Side-chain substitutions in an antibody Fv against a bacterial phosphatase domain

The target was a bacterial phosphotyrosine protein phosphatase I domain-containing protein: MNILFLCTSNIQRSKTAEELFRAANNNHQYKSAGLSEKYVSKANSTLCTVEMLQWADQVYVFEKQHIERIQKHTGDVYLPKISNLDISDDYQYFERDLILLLLERIKLT

The starting binder was this antibody Fv: VH: QVQLVQSGAEVKKPGASVKVSCKAFGYTFTSRGMHWVRQAPGQGLEWVGWIGNPLNITRYAQKFQGRVTMTRDTSISTAYMELSRLRSDDTAVYYCARKVLEDDEEYWSWGQGTMVTVSS VL: DIQMTQSPSSVSASVGDRVTIACQASQYIIMGLNWYQQRPGKAPQLLIYADDFLASGVPSRFSGSGSGTDFTLTINSLQPEDFATYYCQQDNNKPFTFGGGTKLEIK

Predicted structure:
Amino acid sequence: MNILFLCTSNIQRSKTAEELFRAANNNHQYKSAGLSEKYVSKANSTLCTVEMLQWADQVYVFEKQHIERIQKHTGDVYLPKISNLDISDDYQYFERDLILLLLERIKLT
Amino acid sequence: QVQLVQSGAEVKKPGASVKVSCKAFGYTFTSRGMHWVRQAPGQGLEWVGWIGNPLNITRYAQKFQGRVTMTRDTSISTAYMELSRLRSDDTAVYYCARKVLEDDEEYWSWGQGTMVTVSS
Amino acid sequence: DIQMTQSPSSVSASVGDRVTIACQASQYIIMGLNWYQQRPGKAPQLLIYADDFLASGVPSRFSGSGSGTDFTLTINSLQPEDFATYYCQQDNNKPFTFGGGTKLEIK
Repeated sequence: MNILFLCTSNIQRSKTAEELFRAANNNHQYKSAGLSEKYVSKANSTLCTVEMLQWADQVYVFEKQHIERIQKHTGDVYLPKISNLDISDDYQYFERDLILLLLERIKLT
Repeated sequence: QVQLVQSGAEVKKPGASVKVSCKAFGYTFTSRGMHWVRQAPGQGLEWVGWIGNPLNITRYAQKFQGRVTMTRDTSISTAYMELSRLRSDDTAVYYCARKVLEDDEEYWSWGQGTMVTVSS
Repeated sequence: DIQMTQSPSSVSASVGDRVTIACQASQYIIMGLNWYQQRPGKAPQLLIYADDFLASGVPSRFSGSGSGTDFTLTINSLQPEDFATYYCQQDNNKPFTFGGGTKLEIK
């Protein structure tokens, strides 16, 4: 499967998820991106595009606001493939608690 | 707009416990963690701890470990901080605070503070 | 834990002056340095977030600069309402830690 992780800035949560699962489960293709041009530009990270949403078979977001943001820009087209992990913006890159939450909430074969 | 409203001032004796509440308005309570910060009179700001989302994961500053408990009640959008075995140097204003992202703007929203006075 | 060293501890200045306040972190911080203003008897109020982004409703005379371990808050053309205490704070690693504060006093 093609798997896309999205958070606001693509520094902490989505970046951790991509790198963690790329290392832990080599049976899928992984990408991550940020939803905020402002934050992505400052971080020099990757901004989410419609092409990435089309490429993905499964999209993981971290908060309900991320779904609302995607919906605001693209309507309901991509909603069926979006899952909300419900992991708040309180975790740093590869923080132990973030890793444990990701492994608990994402089960891939 | 996000608002955090805290419980009223408390006067306690040494050895007692205090439980401060923080009610949140204008967001889904379950989607956000809550931080607690204190400030002794004439002193700087000191982080006490945090209760996270999901799973009610808690992290406490080392000096409070074993004396502080943070909980939440999602049905009433309220977080709690309980500090036990109070001492005179626990006299401080206790703030709740949380991080919010809204329209690409980051906000740290703070409660009004709760004065806890510990005196014999 | 990340230690935040803030300097100076106090500064005396006049209305119209330019003031700089320094903050140094003991470890690298990525887009997680905040600046707060605190007036007596009030909760802290956010001025700057993510190192140098101006918070909504904050006057443009406030600016943040720096990255990594060295950060600066600058207040251009001081106003009477700017006489307060200022704190830096990092939100990269728990425990979230604060600088010791800088009291800005009228000369």

The site had an acidic loop running from target Asp86 to Glu95, followed by a helix bearing Asp97, Leu101 and Arg105. Another helix presented Lys38, Tyr39 and Lys42, a basic and aromatic patch, while Glu63, Gln65 and Arg69 offered further polar partners.

Binder residues are marked HC for the heavy chain or LC for the light chain, and unmarked residues belong to the target. Numbering is sequential along each chain. Each mutant was built on and compared with the incumbent, the best design up to that point. All structures and binding effects were predicted, not measured, and may be mistaken.

1. HC p.Leu101Thr / LC p.Asn92Gln was computed to be neutral. HC Leu101, in CDR-H3, had rested against Thr8 and Tyr39. The smaller, polar threonine gave up that packing and made a backbone hydrogen bond to Gln65, perhaps an even trade. LC Gln92 only grazed the target, and the starting design remained the incumbent.

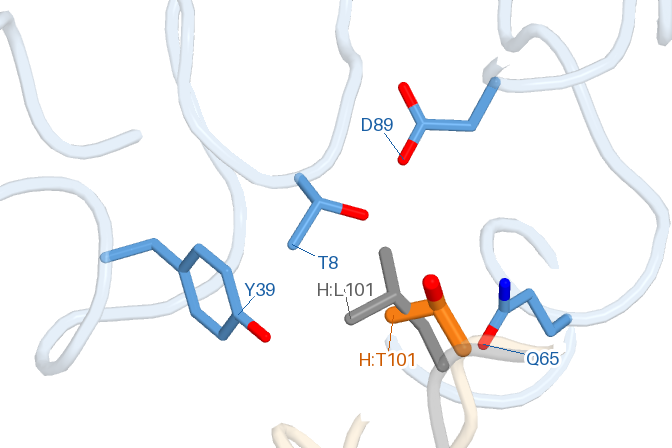
HC p.Leu101Thr, with the old side chain gray, the new one orange, and target Thr8, Tyr39, Gln65 and Asp89 blue. In every panel, a dashed line is a polar contact in that particular model; the description keeps to bonds found in a majority of the models.

2. For HC p.Asp104Trp / HC p.Glu106Tyr, the computed effect was also neutral. HC Asp104 had formed a salt bridge with Arg69 and hydrogen bonds to Ser36 and Lys38, which tryptophan replaced with broad packing. HC Tyr106 added hydrogen bonds to Thr8, Arg13 and Glu63. These additions may only have repaid the loss of a well-matched carboxylate, and neither substitution was kept.

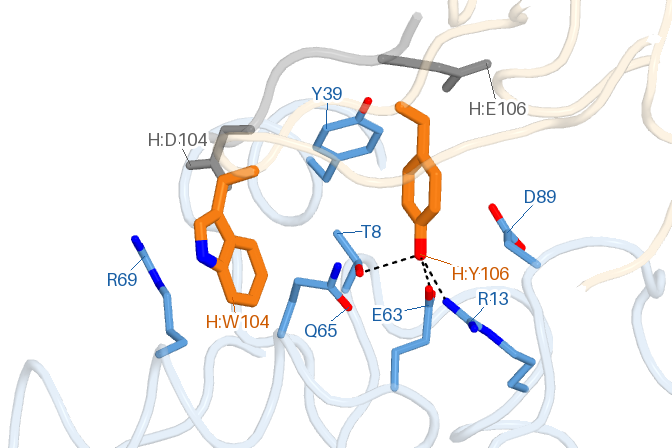
HC p.Asp104Trp / HC p.Glu106Tyr among target Thr8, Arg13, Tyr39, Glu63 and Arg69.

3. HC p.Arg59Tyr / HC p.Glu105Gln / LC p.Phe53Ile was computed to be strongly unfavorable. The salt bridges from HC Arg59 to Asp97 and from HC Glu105 to Lys38 disappeared. LC Phe53 had covered Lys38, Tyr39 and Lys42, whereas isoleucine reached only Lys38. Losing charge pairing and aromatic cover together probably caused the drop, though the shares could not be separated.

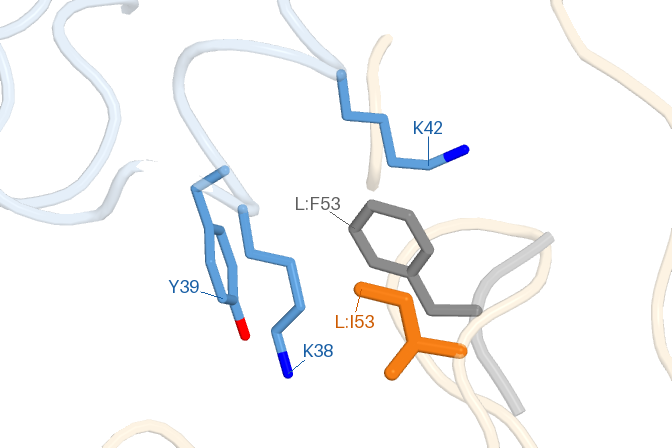
LC p.Phe53Ile beside target Lys38, Tyr39 and Lys42.

4. HC p.Ile57Pro / HC p.Arg59Ser came out neutral in the computation. Proline lost the isoleucine's packing against Asp97 and Leu101, and serine lost the Asp97 salt bridge. Meanwhile HC His35 gained a hydrogen bond to Asp90, and HC Asn53 to the Asp86 backbone. Either these compensated or this edge of CDR-H2 contributed little. The incumbent stayed.

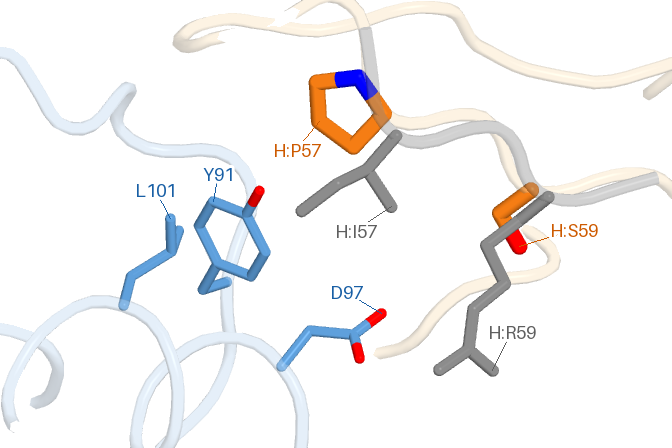
HC p.Ile57Pro / HC p.Arg59Ser with target Tyr91, Asp97 and Leu101.

5. No real change was computed for HC p.Asn53Asp / HC p.Arg59Lys, which was set aside. HC Asp53 lacked the backbone hydrogen bonds that the asparagine had made with Ser88 and Tyr91. HC Lys59 paired with Glu95 in place of Asp97, suggesting that this acidic surface could accommodate a positive charge in more than one way.

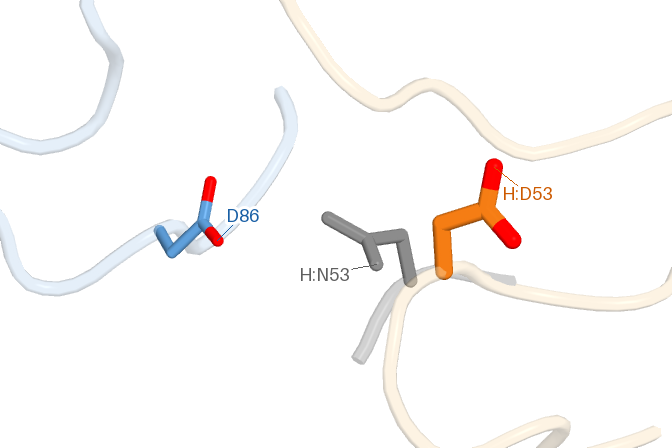
HC p.Asn53Asp next to target Asp86.

6. HC p.Ser31Tyr / HC p.Ile57Asp was likewise computed to be neutral and was not retained. The tyrosine lay against Asp86, which serine had scarcely reached. HC Asp57 exchanged nonpolar packing for a hydrogen bond to Tyr91, but brought its negative charge close to Asp97. That repulsion may have offset the new contacts.

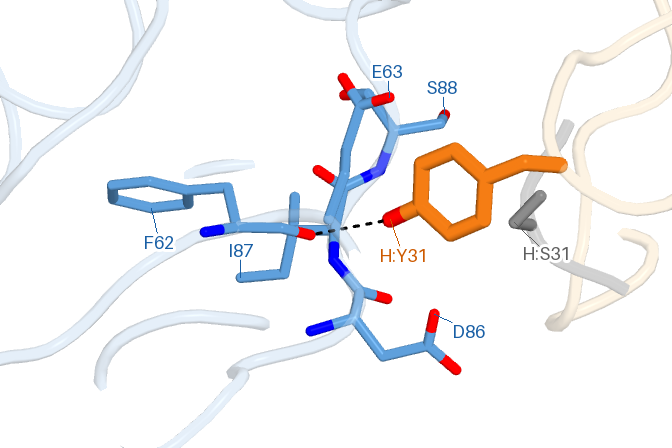
HC p.Ser31Tyr near target Glu63, Asp86 and Ser88.

7. HC p.Asn56Asp / HC p.Leu101Ile was computed to be favorable and became the incumbent. HC position 56 had no lasting target contact before or after. HC Ile101 traded packing against Thr8 and Tyr39 for a backbone hydrogen bond to Gln65, and HC Asn53 gained a bond to the Asp86 backbone. Each of these bonds had appeared in a neutral mutant, so the contacts did not readily explain the gain.

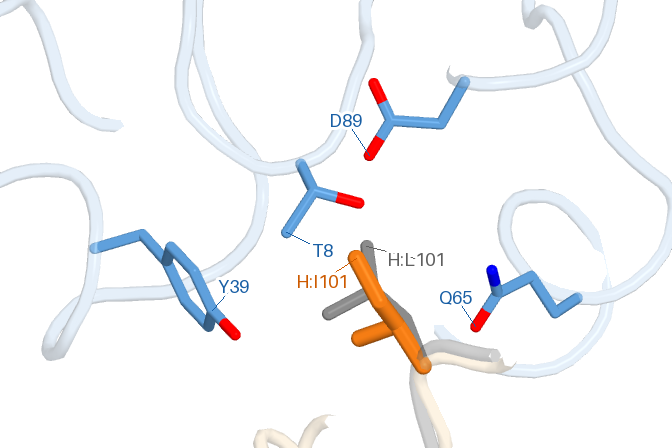
HC p.Leu101Ile with target Thr8, Tyr39, Gln65 and Asp89.

8. With HC p.Pro54Arg / LC p.Asn92Tyr, the computed result was neutral and the incumbent held. HC Pro54 had sat against Ile87, Leu101 and Arg105. Arginine kept the Leu101 contact and paired with Glu104, but approached the like charge of Arg105, while neighboring HC Asn53 lost hydrogen bonds to the acidic loop. These effects plausibly cancelled. LC Tyr92 remained at the fringe of the interface.

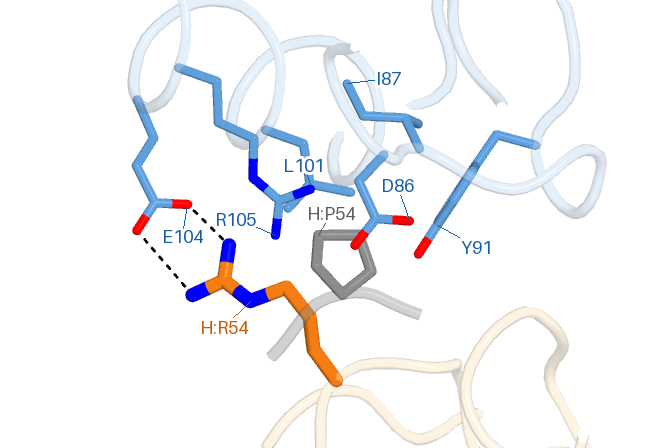
HC p.Pro54Arg among target Ile87, Leu101, Glu104 and Arg105.

9. An unfavorable effect was computed for HC p.Trp50Tyr / HC p.Pro54Asp / HC p.Asp104Gln. HC Tyr50 preserved the aromatic packing against Asp90 and Tyr91. HC Asp54 gained a salt bridge to Arg105 but surrendered the proline's packing, and HC Gln104 reduced the Arg69 salt bridge to a hydrogen bond and lost Lys38. HC Asn53 also lost backbone bonds. The new ion pair apparently could not cover these losses.

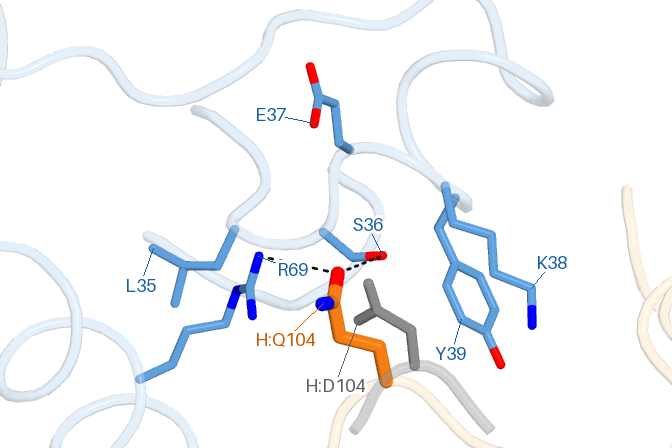
HC p.Asp104Gln with target Ser36, Lys38, Tyr39 and Arg69.

10. HC p.Asn53Thr / LC p.Tyr49Trp was computed to be unfavorable. HC Asn53 had hydrogen-bonded to Asp86, Ser88 and Tyr91; the branched threonine kept none of this, and adjacent HC Pro54 came away from Ile87 and Leu101. In the framework, LC Trp49 leaned on Lys38 and Tyr39 but lost the tyrosine's hydrogen bond to Lys38. Either loss of polar contact could have been responsible.

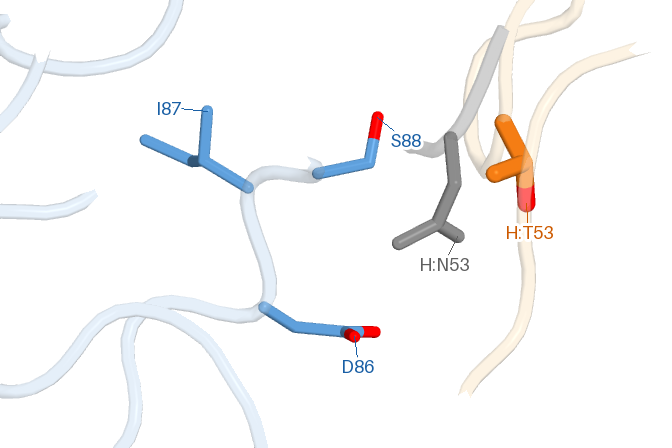
HC p.Asn53Thr beside target Asp86, Ile87 and Ser88.

11. The computation found HC p.Trp50His / HC p.Leu55His / HC p.Glu106Ile neutral, and it was not carried forward. The smaller ring of HC His50 held Asp90 but no longer covered Tyr91. HC His55 swapped nonpolar contact with Leu101 for a hydrogen bond to Glu104, and HC position 106 still only brushed Tyr39. New packing against Tyr39 by HC Asp104 and LC Tyr49 may have helped balance the losses.

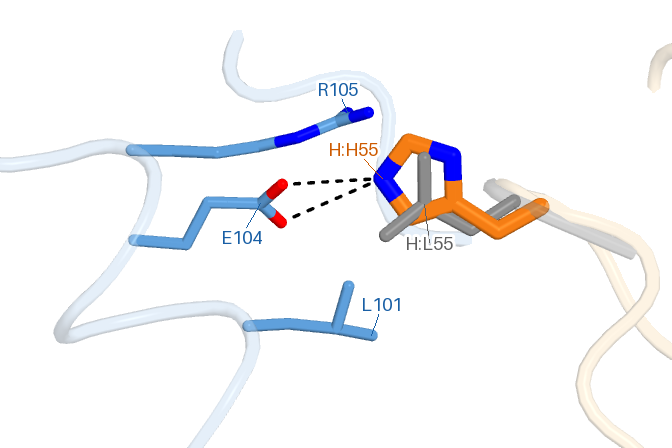
HC p.Leu55His near target Leu101, Glu104 and Arg105.

12. HC p.Gly33Lys / HC p.Trp50Met / LC p.Lys94Tyr proved unfavorable in the computation. HC Lys33 lay against Asp90 without forming a salt bridge, and HC Met50 lost the tryptophan's hold on Asp90 and Tyr91. LC Lys94 had bonded to the Asp90 backbone and paired with Glu95, and tyrosine did neither. The likely cost was a looser grip on the acidic loop from both chains.

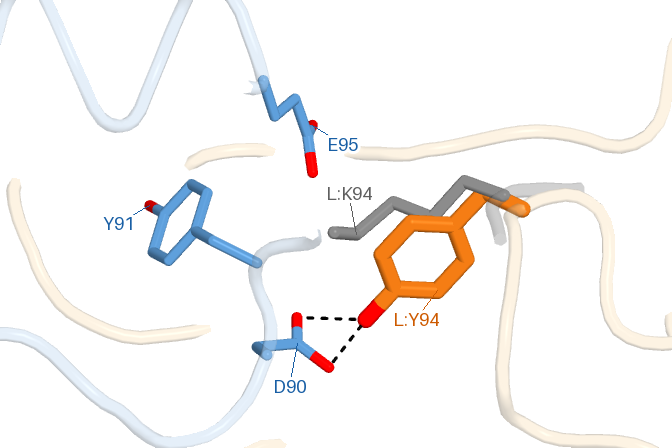
LC p.Lys94Tyr with target Asp90, Tyr91 and Glu95.

13. HC p.Ile101Val / LC p.Lys94Val was computed to be strongly unfavorable. HC Val101 retained the backbone bond to Gln65 and added packing against Tyr39, a seemingly mild change. LC Val94, short and uncharged, lost the lysine's links to Asp90 and Glu95, making it the likelier cause. HC Arg59 picked up Glu95 without rescuing the mutant.

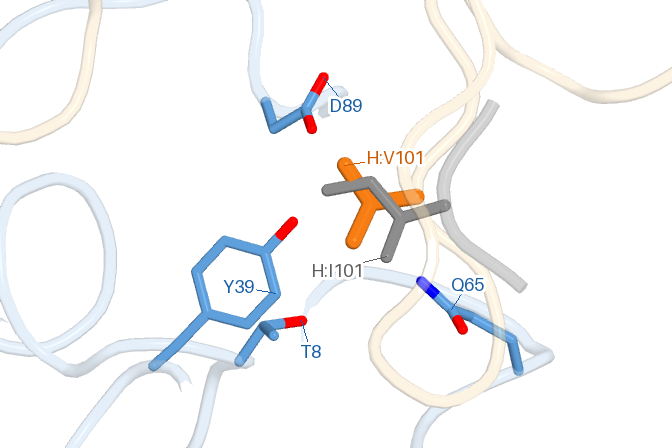
HC p.Ile101Val among target Thr8, Tyr39, Gln65 and Asp89.

14. For HC p.Lys99Arg / LC p.Asn92Tyr / LC p.Phe96Tyr, the computed effect was favorable, and all three substitutions entered the incumbent. HC Lys99, paired with Asp89 in the starting design, had by now only a glancing contact with it. Arginine made the salt bridge and also bonded to the Asp89 backbone, as its broad guanidinium group allows. The LC tyrosines only skimmed the target, so arginine seemed the main contributor, although it was never tested alone.

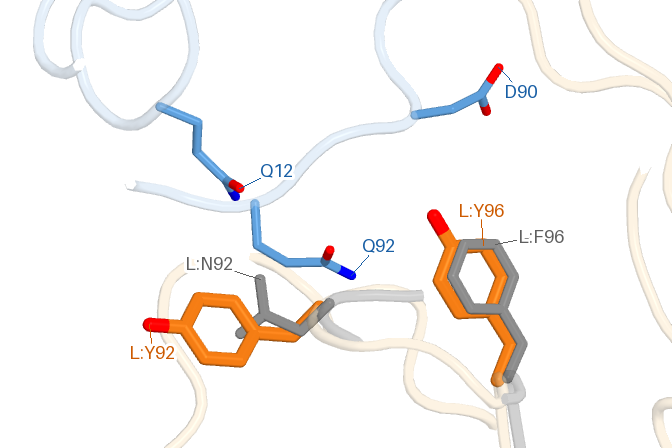
LC p.Asn92Tyr / LC p.Phe96Tyr near target Gln12, Asp90 and Gln92.

15. A strongly unfavorable result was computed for LC p.Ala50Trp / LC p.Lys94Ser. Tryptophan spread over Ser9, Ile11, Tyr39 and Lys42, far beyond the reach of alanine. Serine, however, lost Asp90 and Glu95 entirely, and HC Asn53 shed hydrogen bonds to the same loop. The pattern again implicated the removal of LC Lys94, though the bulky tryptophan may also have disturbed the fit.

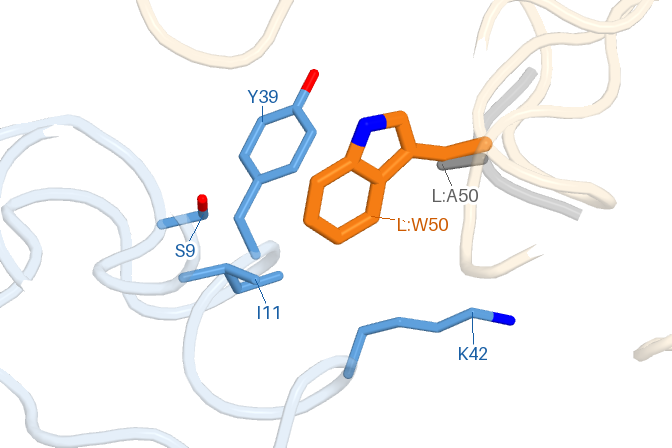
LC p.Ala50Trp with target Ser9, Ile11, Tyr39 and Lys42.

16. HC p.Pro54Arg / LC p.Phe53Trp was computed to be favorable and replaced the incumbent. Unlike in mutant 8, HC Arg54 paired with Asp86 and preserved the packing against Ile87, Leu101 and Arg105, despite the nearby like charge. HC Asn53 rearranged its bonds to Ser88 and lost Tyr91. The larger ring of LC Trp53 covered Tyr39 as well as Lys38 and Lys42. The gain could have come from the tryptophan, the arginine's different placement, or both.

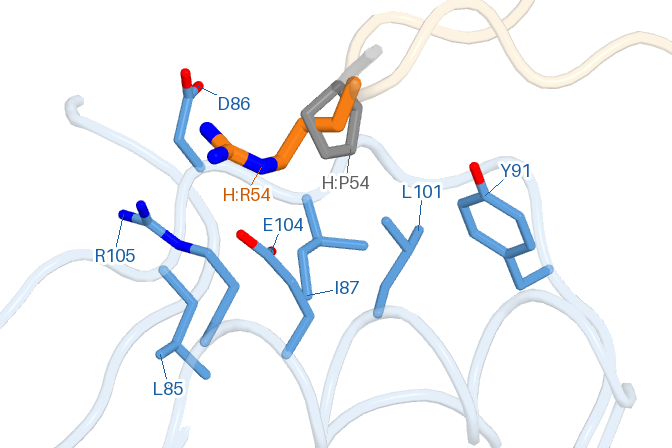
HC p.Pro54Arg among target Asp86, Ile87, Leu101 and Arg105.

17. HC p.Ser31Gly / LC p.Asp52Glu / LC p.Tyr92Leu was computed to be unfavorable. HC position 31 stayed peripheral, and LC Glu52 kept the salt bridge to Lys42. In this incumbent, LC Tyr92 had come to lie against target Gln92 and hydrogen-bond to it, whereas leucine, with no polar group, hardly reached it. That loss offered a plausible explanation, along with a lost backbone bond from LC Ala50 to Lys42.

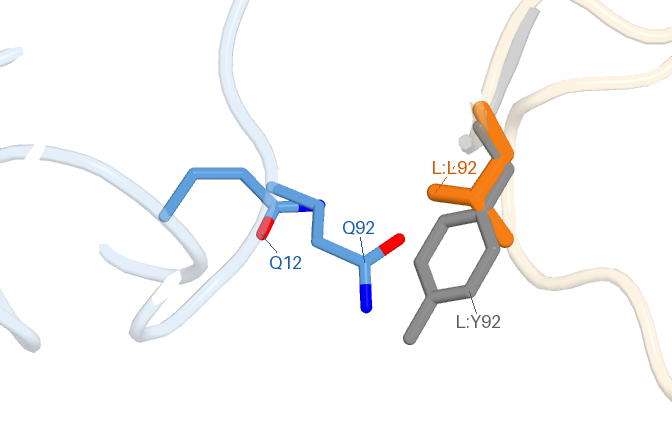
LC p.Tyr92Leu beside target Gln12 and Gln92.

The best design overall was mutant 16, which was computed to be far more favorable than the start and had a confidently predicted interface. It carried HC p.Pro54Arg / HC p.Asn56Asp / HC p.Lys99Arg / HC p.Leu101Ile and LC p.Phe53Trp / LC p.Asn92Tyr / LC p.Phe96Tyr.

Its sequence was: VH: QVQLVQSGAEVKKPGASVKVSCKAFGYTFTSRGMHWVRQAPGQGLEWVGWIGNRLDITRYAQKFQGRVTMTRDTSISTAYMELSRLRSDDTAVYYCARRVIEDDEEYWSWGQGTMVTVSS VL: DIQMTQSPSSVSASVGDRVTIACQASQYIIMGLNWYQQRPGKAPQLLIYADDWLASGVPSRFSGSGSGTDFTLTINSLQPEDFATYYCQQDYNKPYTFGGGTKLEIK

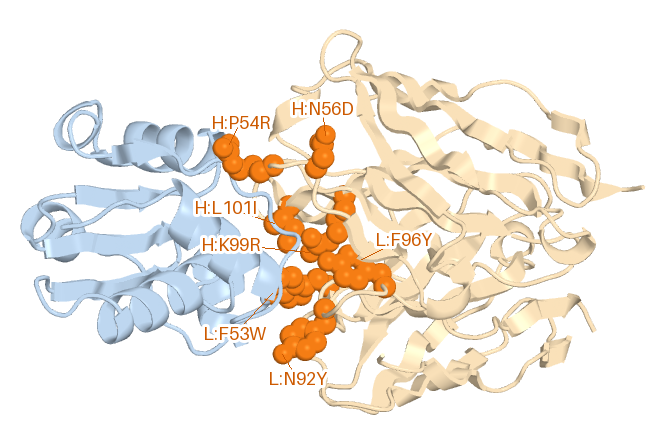
The whole final complex, with the target pale blue, the binder pale orange and the side chains that differ from the start as orange spheres.

Above all, the predictions favored positive side chains that engaged both a carboxylate and the backbone of the acidic loop: LC Lys94 at Glu95 and Asp90, and HC Arg99 at Asp89. Around them they favored an aromatic hydrogen-bond donor at HC position 50, asparagine at HC position 53, tyrosine at LC position 92, and arginine at HC position 54 when it could pack and reach Asp86. On the basic side, the preferred design placed a large ring, LC Trp53, across Lys38, Tyr39 and Lys42, with LC Tyr49 bonded to Lys38. Carboxylates at LC position 52 and HC position 104 met Lys42 and Arg69, and nonpolar HC Ile101 lay against Tyr39.

Because substitutions always came in groups, these preferences remained inferences. The clearest thing to avoid was an uncharged replacement for LC Lys94, which accompanied a predicted loss every time. The predictions also disfavored mutants that put aliphatic side chains in place of the interface's aromatic rings, and added bulk brought no net gain when an existing salt bridge was given up alongside it.